Q: The target is a Streptomyces ferritin: MTTILDKKALDVTGEALQGALVDLLDLSLQGKQAHWNLTGPLFRELHLQLDKMVKLARGHADTLAERAAALGVSPDGRAKTIAANSPLPDIGPGKISDQKVIDDVTDMLEKASARMRQRVADTDDTDLITQDLLITATQDLEQQAWFFRSHRIS

The starting design is a 94-residue minibinder: MSFEQKLFELEKELGKDSKEYQKELEEMVKYYGKMYKKMIKKAKIQIEKLEKIKDKDPEAKELYLAYKRIYDRNKKLYKKLKKEYPELFKKYIN

Predicted structure:
Amino acid sequence: MTTILDKKALDVTGEALQGALVDLLDLSLQGKQAHWNLTGPLFRELHLQLDKMVKLARGHADTLAERAAALGVSPDGRAKTIAANSPLPDIGPGKISDQKVIDDVTDMLEKASARMRQRVADTDDTDLITQDLLITATQDLEQQAWFFRSHRIS
Amino acid sequence: MSFEQKLFELEKELGKDSKEYQKELEEMVKYYGKMYKKMIKKAKIQIEKLEKIKDKDPEAKELYLAYKRIYDRNKKLYKKLKKEYPELFKKYIN
């Protein structure tokens, strides 16, 4: 007893899963970049919080990639694909202050969350299991944005 | 821009009693309340279809459990939101 999506529903669902995968993988890579290069008085708190965000992003990425594979859609998590397709802001190389980490990571999380909300809407009538996974990811991203934003001074 | 970010900025600039903060809170409750309610309804339909065959077909059992998780999680979130914002739920969701 296999759930079969029609071609249009499969294409929409697959695009949502792939786009979410790219965003989450980029977030995890940039989160580690910030984690390694972070400086300033909030170092200890943000150092730990960035790793929590990376772990969360990687967990959702794995779950969404496995859903794509289960639907017969090959997930593409290659670094070249991320570099080509991620729209998330780039924090750049080198040392980064705690205040800039807060601003840039919050902006990344809000952009990723807004894109996730669109994918939740796009999958409303295609695949309930995918939509639920996207809702869960969205809620977690918004909570992470709140955690980082809470350190914003002004 | 997430609801949570907008509410944080509005509280900081205008306070929780402001018209702007309360309007954004209403939009958040409407969005999540309607979404959880819809997810519960859709999952329940699938659970009821699968209940009769889940013990006879391993694939049906897997789908049943997937929809059951969706149902249970969204019901918990729905109840939490209703408990936290009972008047907004009464006005906009129920």
């Amino acid at each position: 007893m296999t759930t079969i999506l029609d071609k249009k529903a499969l294409d929409v669902t697959g695009e949502a899963l792939q786009g979410a995968l790219v965003d989450l993988l980029d977030l995890s890579l940039q989160g580690k970049q910030a984690h390694w290069n972070l400086t300033g008085p909030l170092f200890r708190e943000l150092h730990l919080q960035l790793d929590k965000m990376v772990k969360l992003a990687r967990g959702h990425a794995d779950t969404l990639a496995e859903r794509a594979a289960a639907l017969g859609v090959s997930p593409d998590g290659r670094a070249k694909t991320i570099a080509a397709n991620s729209p998330l802001p780039d924090i750049g190389p080198g040392k980064i202050s705690d205040q800039k980490v807060i601003d840039d990571v919050t902006d990344m999380l809000e952009k990723a969350s807004a894109r996730m909300r669109q994918r939740v809407a796009d999958t409303d009538d295609t695949d309930l299991i995918t939509q639920d996974l996207l809702i869960t990811a969205t809620q977690d991203l918004e909570q992470q944005a709140w955690f980082f934003r809470s350190h914003r001074i002004s | 821009m997430s609801f949570e970010q907008k509410l944080f900025e509005l509280e900081k600039e205008l306070g929780k009693d402001s018209k702007e903060y309360q309007k954004e809170l209403e939009e958040m409750v409407k969005y999540y309340g309607k979404m959880y309610k819809k997810m519960i309804k859709k999952a329940k339909i699938q659970i009821e279809k699968l209940e009769k065959i889940k013990d006879k077909d391993p694939e049906a059992k897997e789908l049943y459990l997937a929809y059951k998780r969706i149902y249970d999680r969204n019901k918990k979130l729905y109840k939490k939101l209703k408990k936290e914002y009972p008047e907004l739920f009464k006005k906009y969701i129920n």

How does it sit?

A: All structures and binding changes here are computed predictions, not measurements. The binder lies against a mostly helical surface. Its first helix reaches target E142 and R149. On its second, M35 and M39 meet target I135, while K38 and K42 form salt bridges with target D124. Its third covers target L128 and I129 and pairs R73 with target D132.

Q: Binder A66, on helix 3, only grazes target I129. How does A66R fare against the start?

A: It is predicted to fare better and becomes the current lead. Arginine rests against target M1 and I129, and binder K42 gains a hydrogen bond to target Q131. The longer side chain probably spans a gap that alanine leaves open.

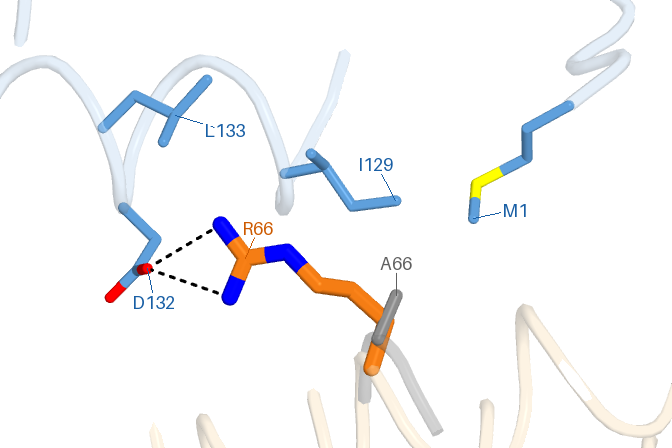
A66R is shown with the old side chain in gray, the new one in orange, and target M1, I129, D132 and L133 in blue. Dashes in these pictures mark polar contacts in a single prediction; the description keeps to bonds found in a majority of the models.

Q: Binder M35, on helix 2, lies against target I135. What does M35L do to the strength of the complex?

A: It strengthens the modelled complex and is carried forward. Leucine keeps the I135 contact, while binder S2 and Y36 gain hydrogen bonds to target E110 and Q139, respectively. A less flexible hydrophobic side chain may help the helices settle.

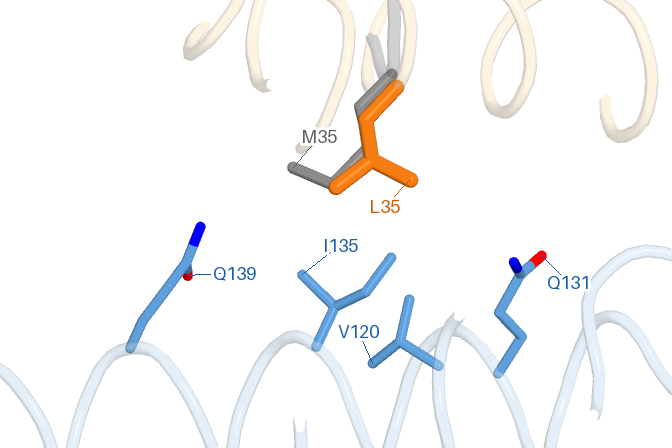
M35L is shown with target V120, Q131, I135 and Q139.

Q: Binder E59, on helix 3, touches target M1 and hydrogen-bonds to its backbone. Does E59K gain or lose affinity?

A: It loses predicted affinity, so E59 stays. Lysine still touches M1, but the hydrogen bonding disappears, perhaps because its side chain cannot accept hydrogen bonds as glutamate can.

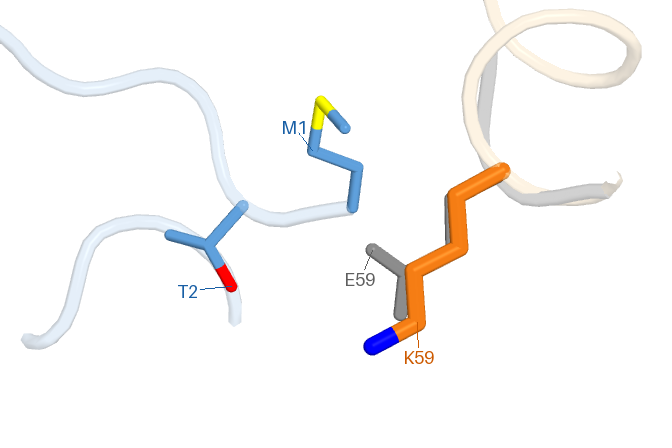
E59K is shown with target M1 and T2.

Q: Binder R66 leans on target I129. Does R66D tend to improve or spoil binding?

A: It is expected to spoil it, and R66 stays. Aspartate hardly reaches I129, and binder E59 loses a hydrogen bond to the backbone of target M1. A short, charged side chain is probably a poor partner for isoleucine.

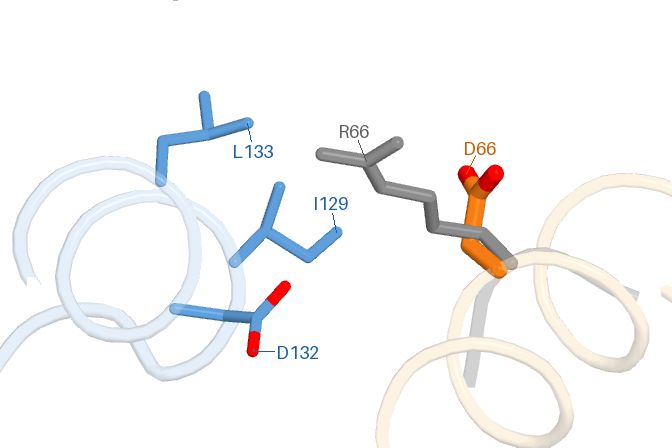
R66D is shown with target I129, D132 and L133.

Q: Binder F8, on helix 1, contacts target R149. After F8Y, does binding go down?

A: No, predicted binding stays about level, and the mutation is not kept. Tyrosine also lies against R149, so its extra hydroxyl seems to add little.

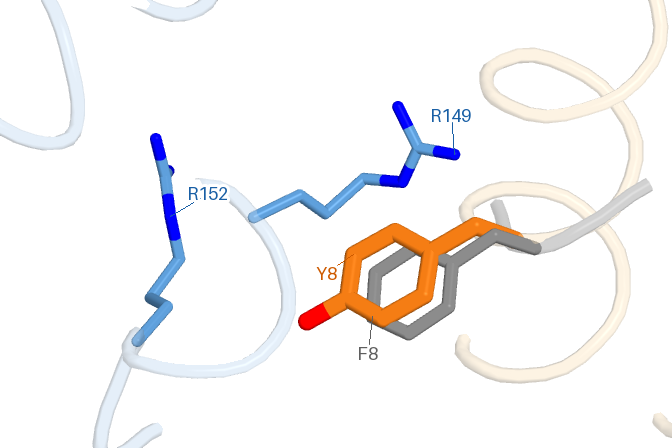
F8Y is shown with target R149 and R152.

Q: Binder L35 meets target I135. How does L35F compare with the current lead?

A: It is predicted to fare far worse and is dropped. The mutant cannot be placed reliably on the target, so its contacts are unknown. The rigid ring may be too bulky for a space that accepts leucine or methionine.

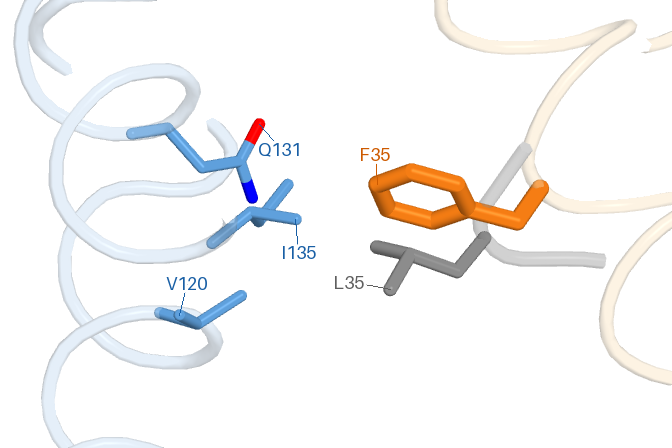
L35F is shown with target V120, Q131 and I135.

Q: What does L35V, at that same contact with target I135, do to the complex?

A: It greatly weakens the modelled complex, so L35 stays. Valine still touches I135, and the contacts alone do not explain the loss. Its shorter reach, or the poorer fit of a beta-branched residue in a helix, could be responsible.

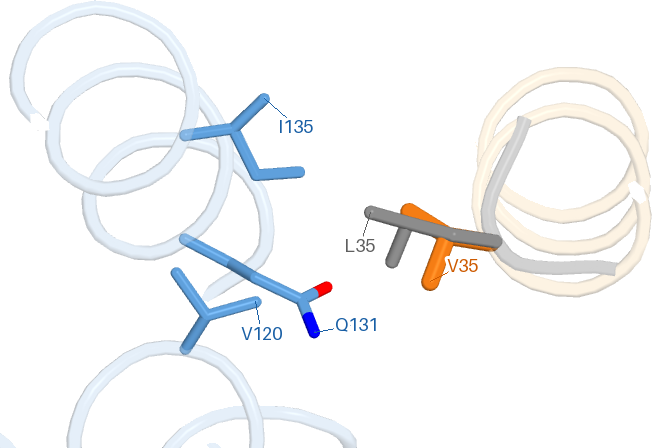
L35V is shown with target V120, Q131 and I135.

Q: Binder Q5, on helix 1, touches target E110 and hydrogen-bonds to target R149. Does Q5M gain or lose affinity?

A: It gains predicted affinity and becomes the current lead. Methionine gives up the hydrogen bond but still touches both residues and adds target A145. Nearby, binder F8 reaches target W146, and binder E9 forms a salt bridge with R149. A flexible nonpolar chain probably suits A145 and the hydrocarbon portions of its charged neighbors.

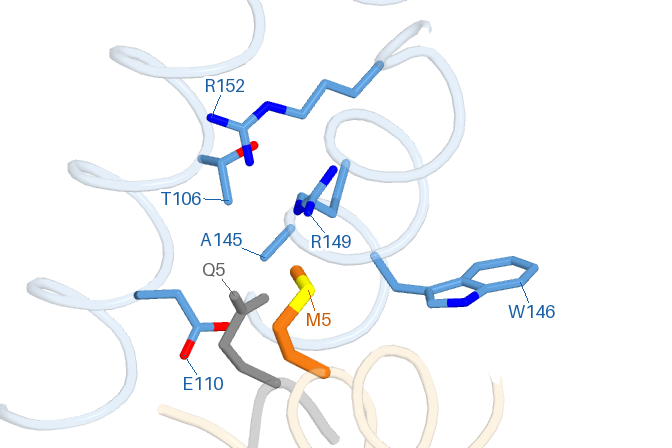
Q5M is shown with target E110, A145, W146 and R149.

Q: Binder E27, on helix 2, has no lasting contact with the target. Does E27K improve or spoil binding?

A: It seems to do neither in the prediction, and E27 stays. Lysine also makes no lasting contact, which is probably why reversing the charge matters so little.

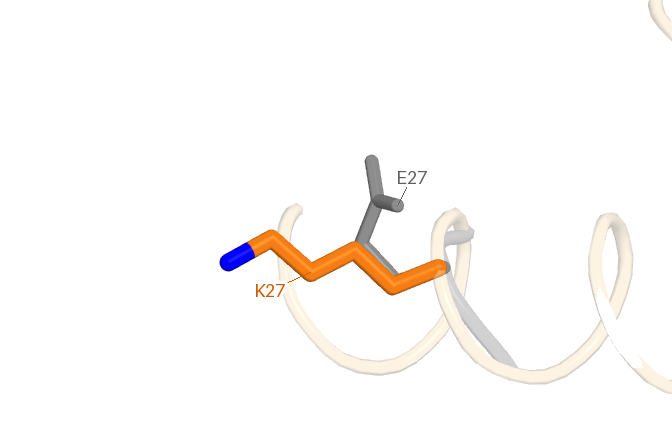
E27K is shown with no target residue close enough to draw.

Q: Binder Y32, on helix 2, hydrogen-bonds to target E142. Does binding fall after Y32K?

A: No, it is computed to stay about level, and Y32 stays. Lysine does not engage the target, binder S2 loses its hydrogen bonding to target E110, and binder F8 leaves target R149. The contacts do not explain why these losses are tolerated.

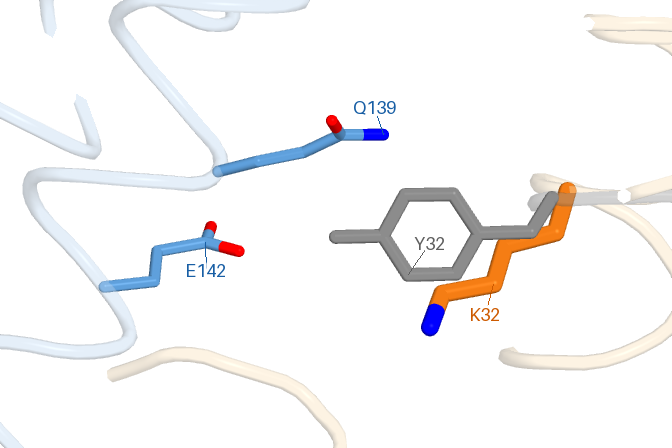
Y32K is shown with target Q139 and E142.

Q: Binder M5 sits against target E110, A145 and R149. How does the M5R mutant fare?

A: It is predicted to fare worse than the current lead, which keeps M5. Arginine still touches E110 and R149 but loses A145, and its positive charge lies near target R149 and R152. Binder F8 loses target W146, and binder E9 loses its salt bridge. Repulsion and poorer packing probably both contribute.

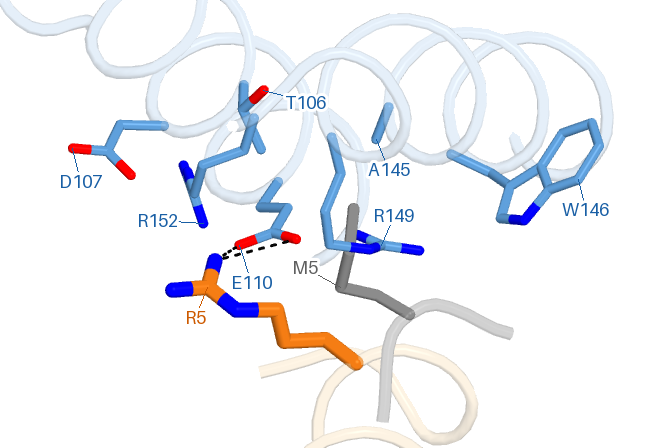
M5R is shown with target E110, A145, W146, R149 and R152.

Q: Binder K42, on helix 2, forms a salt bridge with target D124, hydrogen-bonds to that residue's backbone and to target Q131, and touches target L128. What does K42Y do to the complex?

A: It sharply weakens the predicted complex and is dropped. No dependable binding arrangement emerges. Tyrosine lacks the charge for the salt bridge, and its ring probably cannot reproduce the hydrogen bonding of lysine's tip.

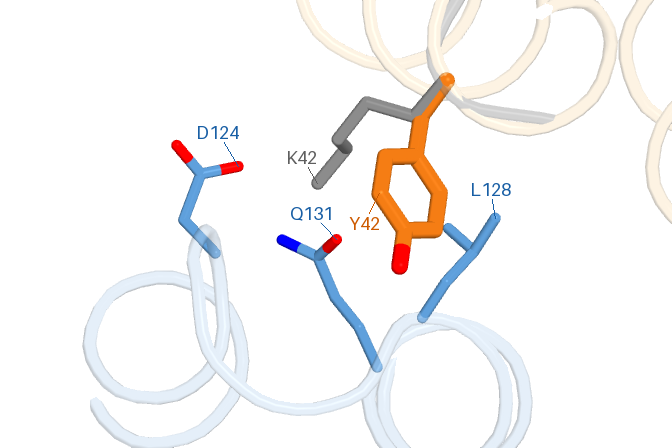
K42Y is laid onto the earlier design's pose, with target D124, L128 and Q131.

Q: Binder R73, on helix 3, forms a salt bridge with target D132 and a hydrogen bond with target T136. Does R73I gain or lose affinity?

A: It loses a great deal of predicted affinity, so R73 stays. Isoleucine keeps no stable hold on the target, and binder F8 loses target R149. This polar site apparently needs arginine's reach and charge.

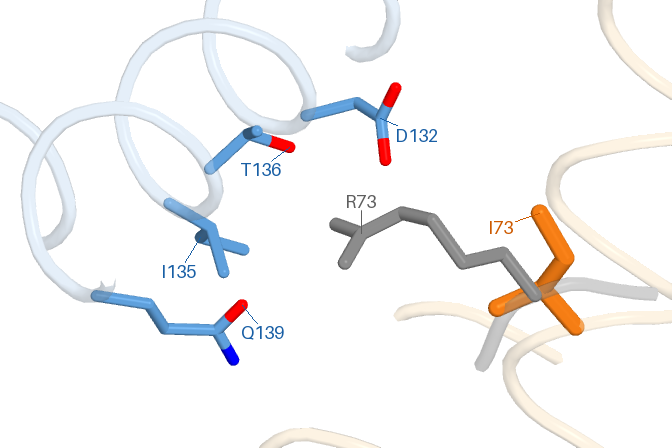
R73I is shown with target D132, I135, T136 and Q139.

Q: Binder E62, on helix 3, touches target M1. Does E62I tend to improve or spoil binding?

A: It is expected to do neither and is not kept. Isoleucine loses the M1 contact, which suggests that this contact contributes little.

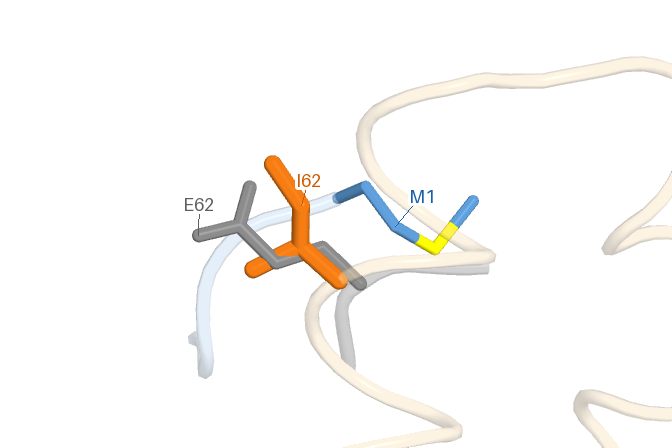
E62I is shown with target M1.

Q: Binder F8 now lies against target W146, R149 and S150. After F8A, does binding go down?

A: Yes, predicted binding goes down, and F8 stays. Alanine only brushes W146. Since tyrosine is tolerated here, a broad ring probably supplies coverage that a methyl group cannot.

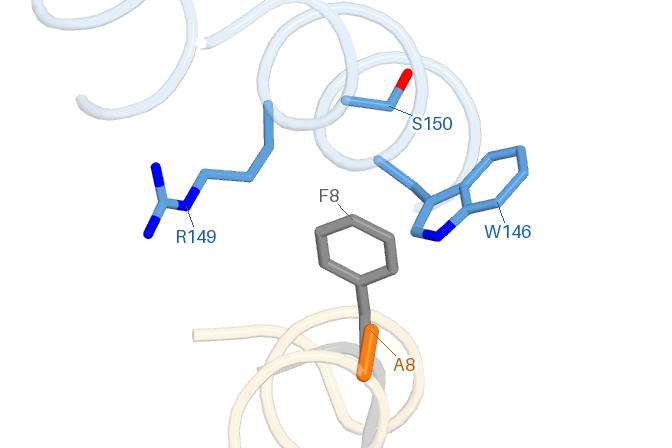
F8A is shown with target W146, R149 and S150.

Q: In the current lead, binder R66 touches target M1 and I129. How does R66M fare?

A: It is predicted to fare about equally, so R66 stays. Methionine loses M1 but keeps I129, and binder I70 picks up target L128. Taken with alanine and aspartate, this suggests that reaching I129 matters more than positive charge.

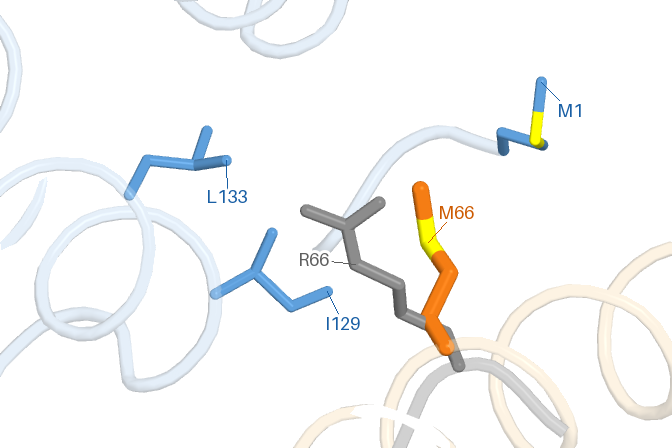
R66M is shown with target M1, I129 and L133.

Q: Binder M39, on helix 2, nestles among target L128, Q131, D132 and I135. What does M39N do to the complex?

A: It greatly weakens the modelled complex and is dropped. Asparagine retains only L128. Helix 1 contacts change too: binder S2 loses its hydrogen bonding to target E110, and binder M5 trades target A145 for W146. A short polar side chain probably leaves this central, partly hydrophobic site underfilled.

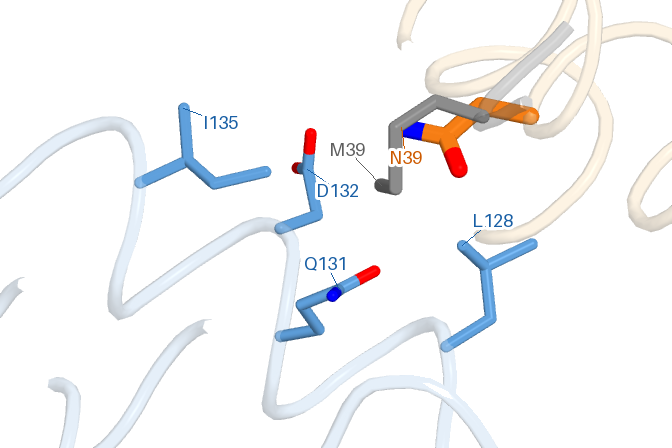
M39N is shown with target L128, Q131, D132 and I135.

Q: Which design comes out best overall?

A: The one carrying A66R, M35L and Q5M. It is predicted to bind far better than the start, with a confidently modelled interface. Its sequence is: MSFEMKLFELEKELGKDSKEYQKELEEMVKYYGKLYKKMIKKAKIQIEKLEKIKDKDPEAKELYLRYKRIYDRNKKLYKKLKKEYPELFKKYIN

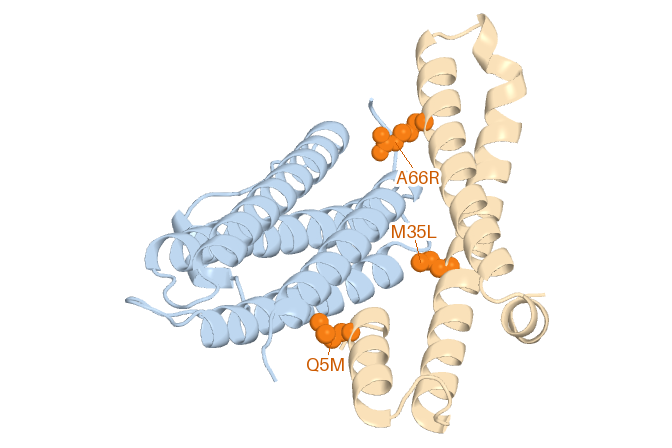
The whole final complex is shown with the target in pale blue, the binder in pale orange, and side chains that differ from the start as orange spheres.

Q: What does this target want from a binder?

A: The predictions favor a hydrophobic center flanked by matched charges. Binder L35 and M39 cover target I135 and L128, while binder K42 and R73 reach target D124 and D132 with long, positive side chains. The largest predicted losses come from phenylalanine or valine at 35, asparagine at 39, tyrosine at 42 and isoleucine at 73.

Around that center, they favor methionine at binder position 5 against target A145, an aromatic ring at 8 beside target R149, and a long side chain at 66 that reaches target I129. They disfavor short residues at 8 and 66, arginine at 5 near the target's own arginines, and lysine in place of glutamate at 59.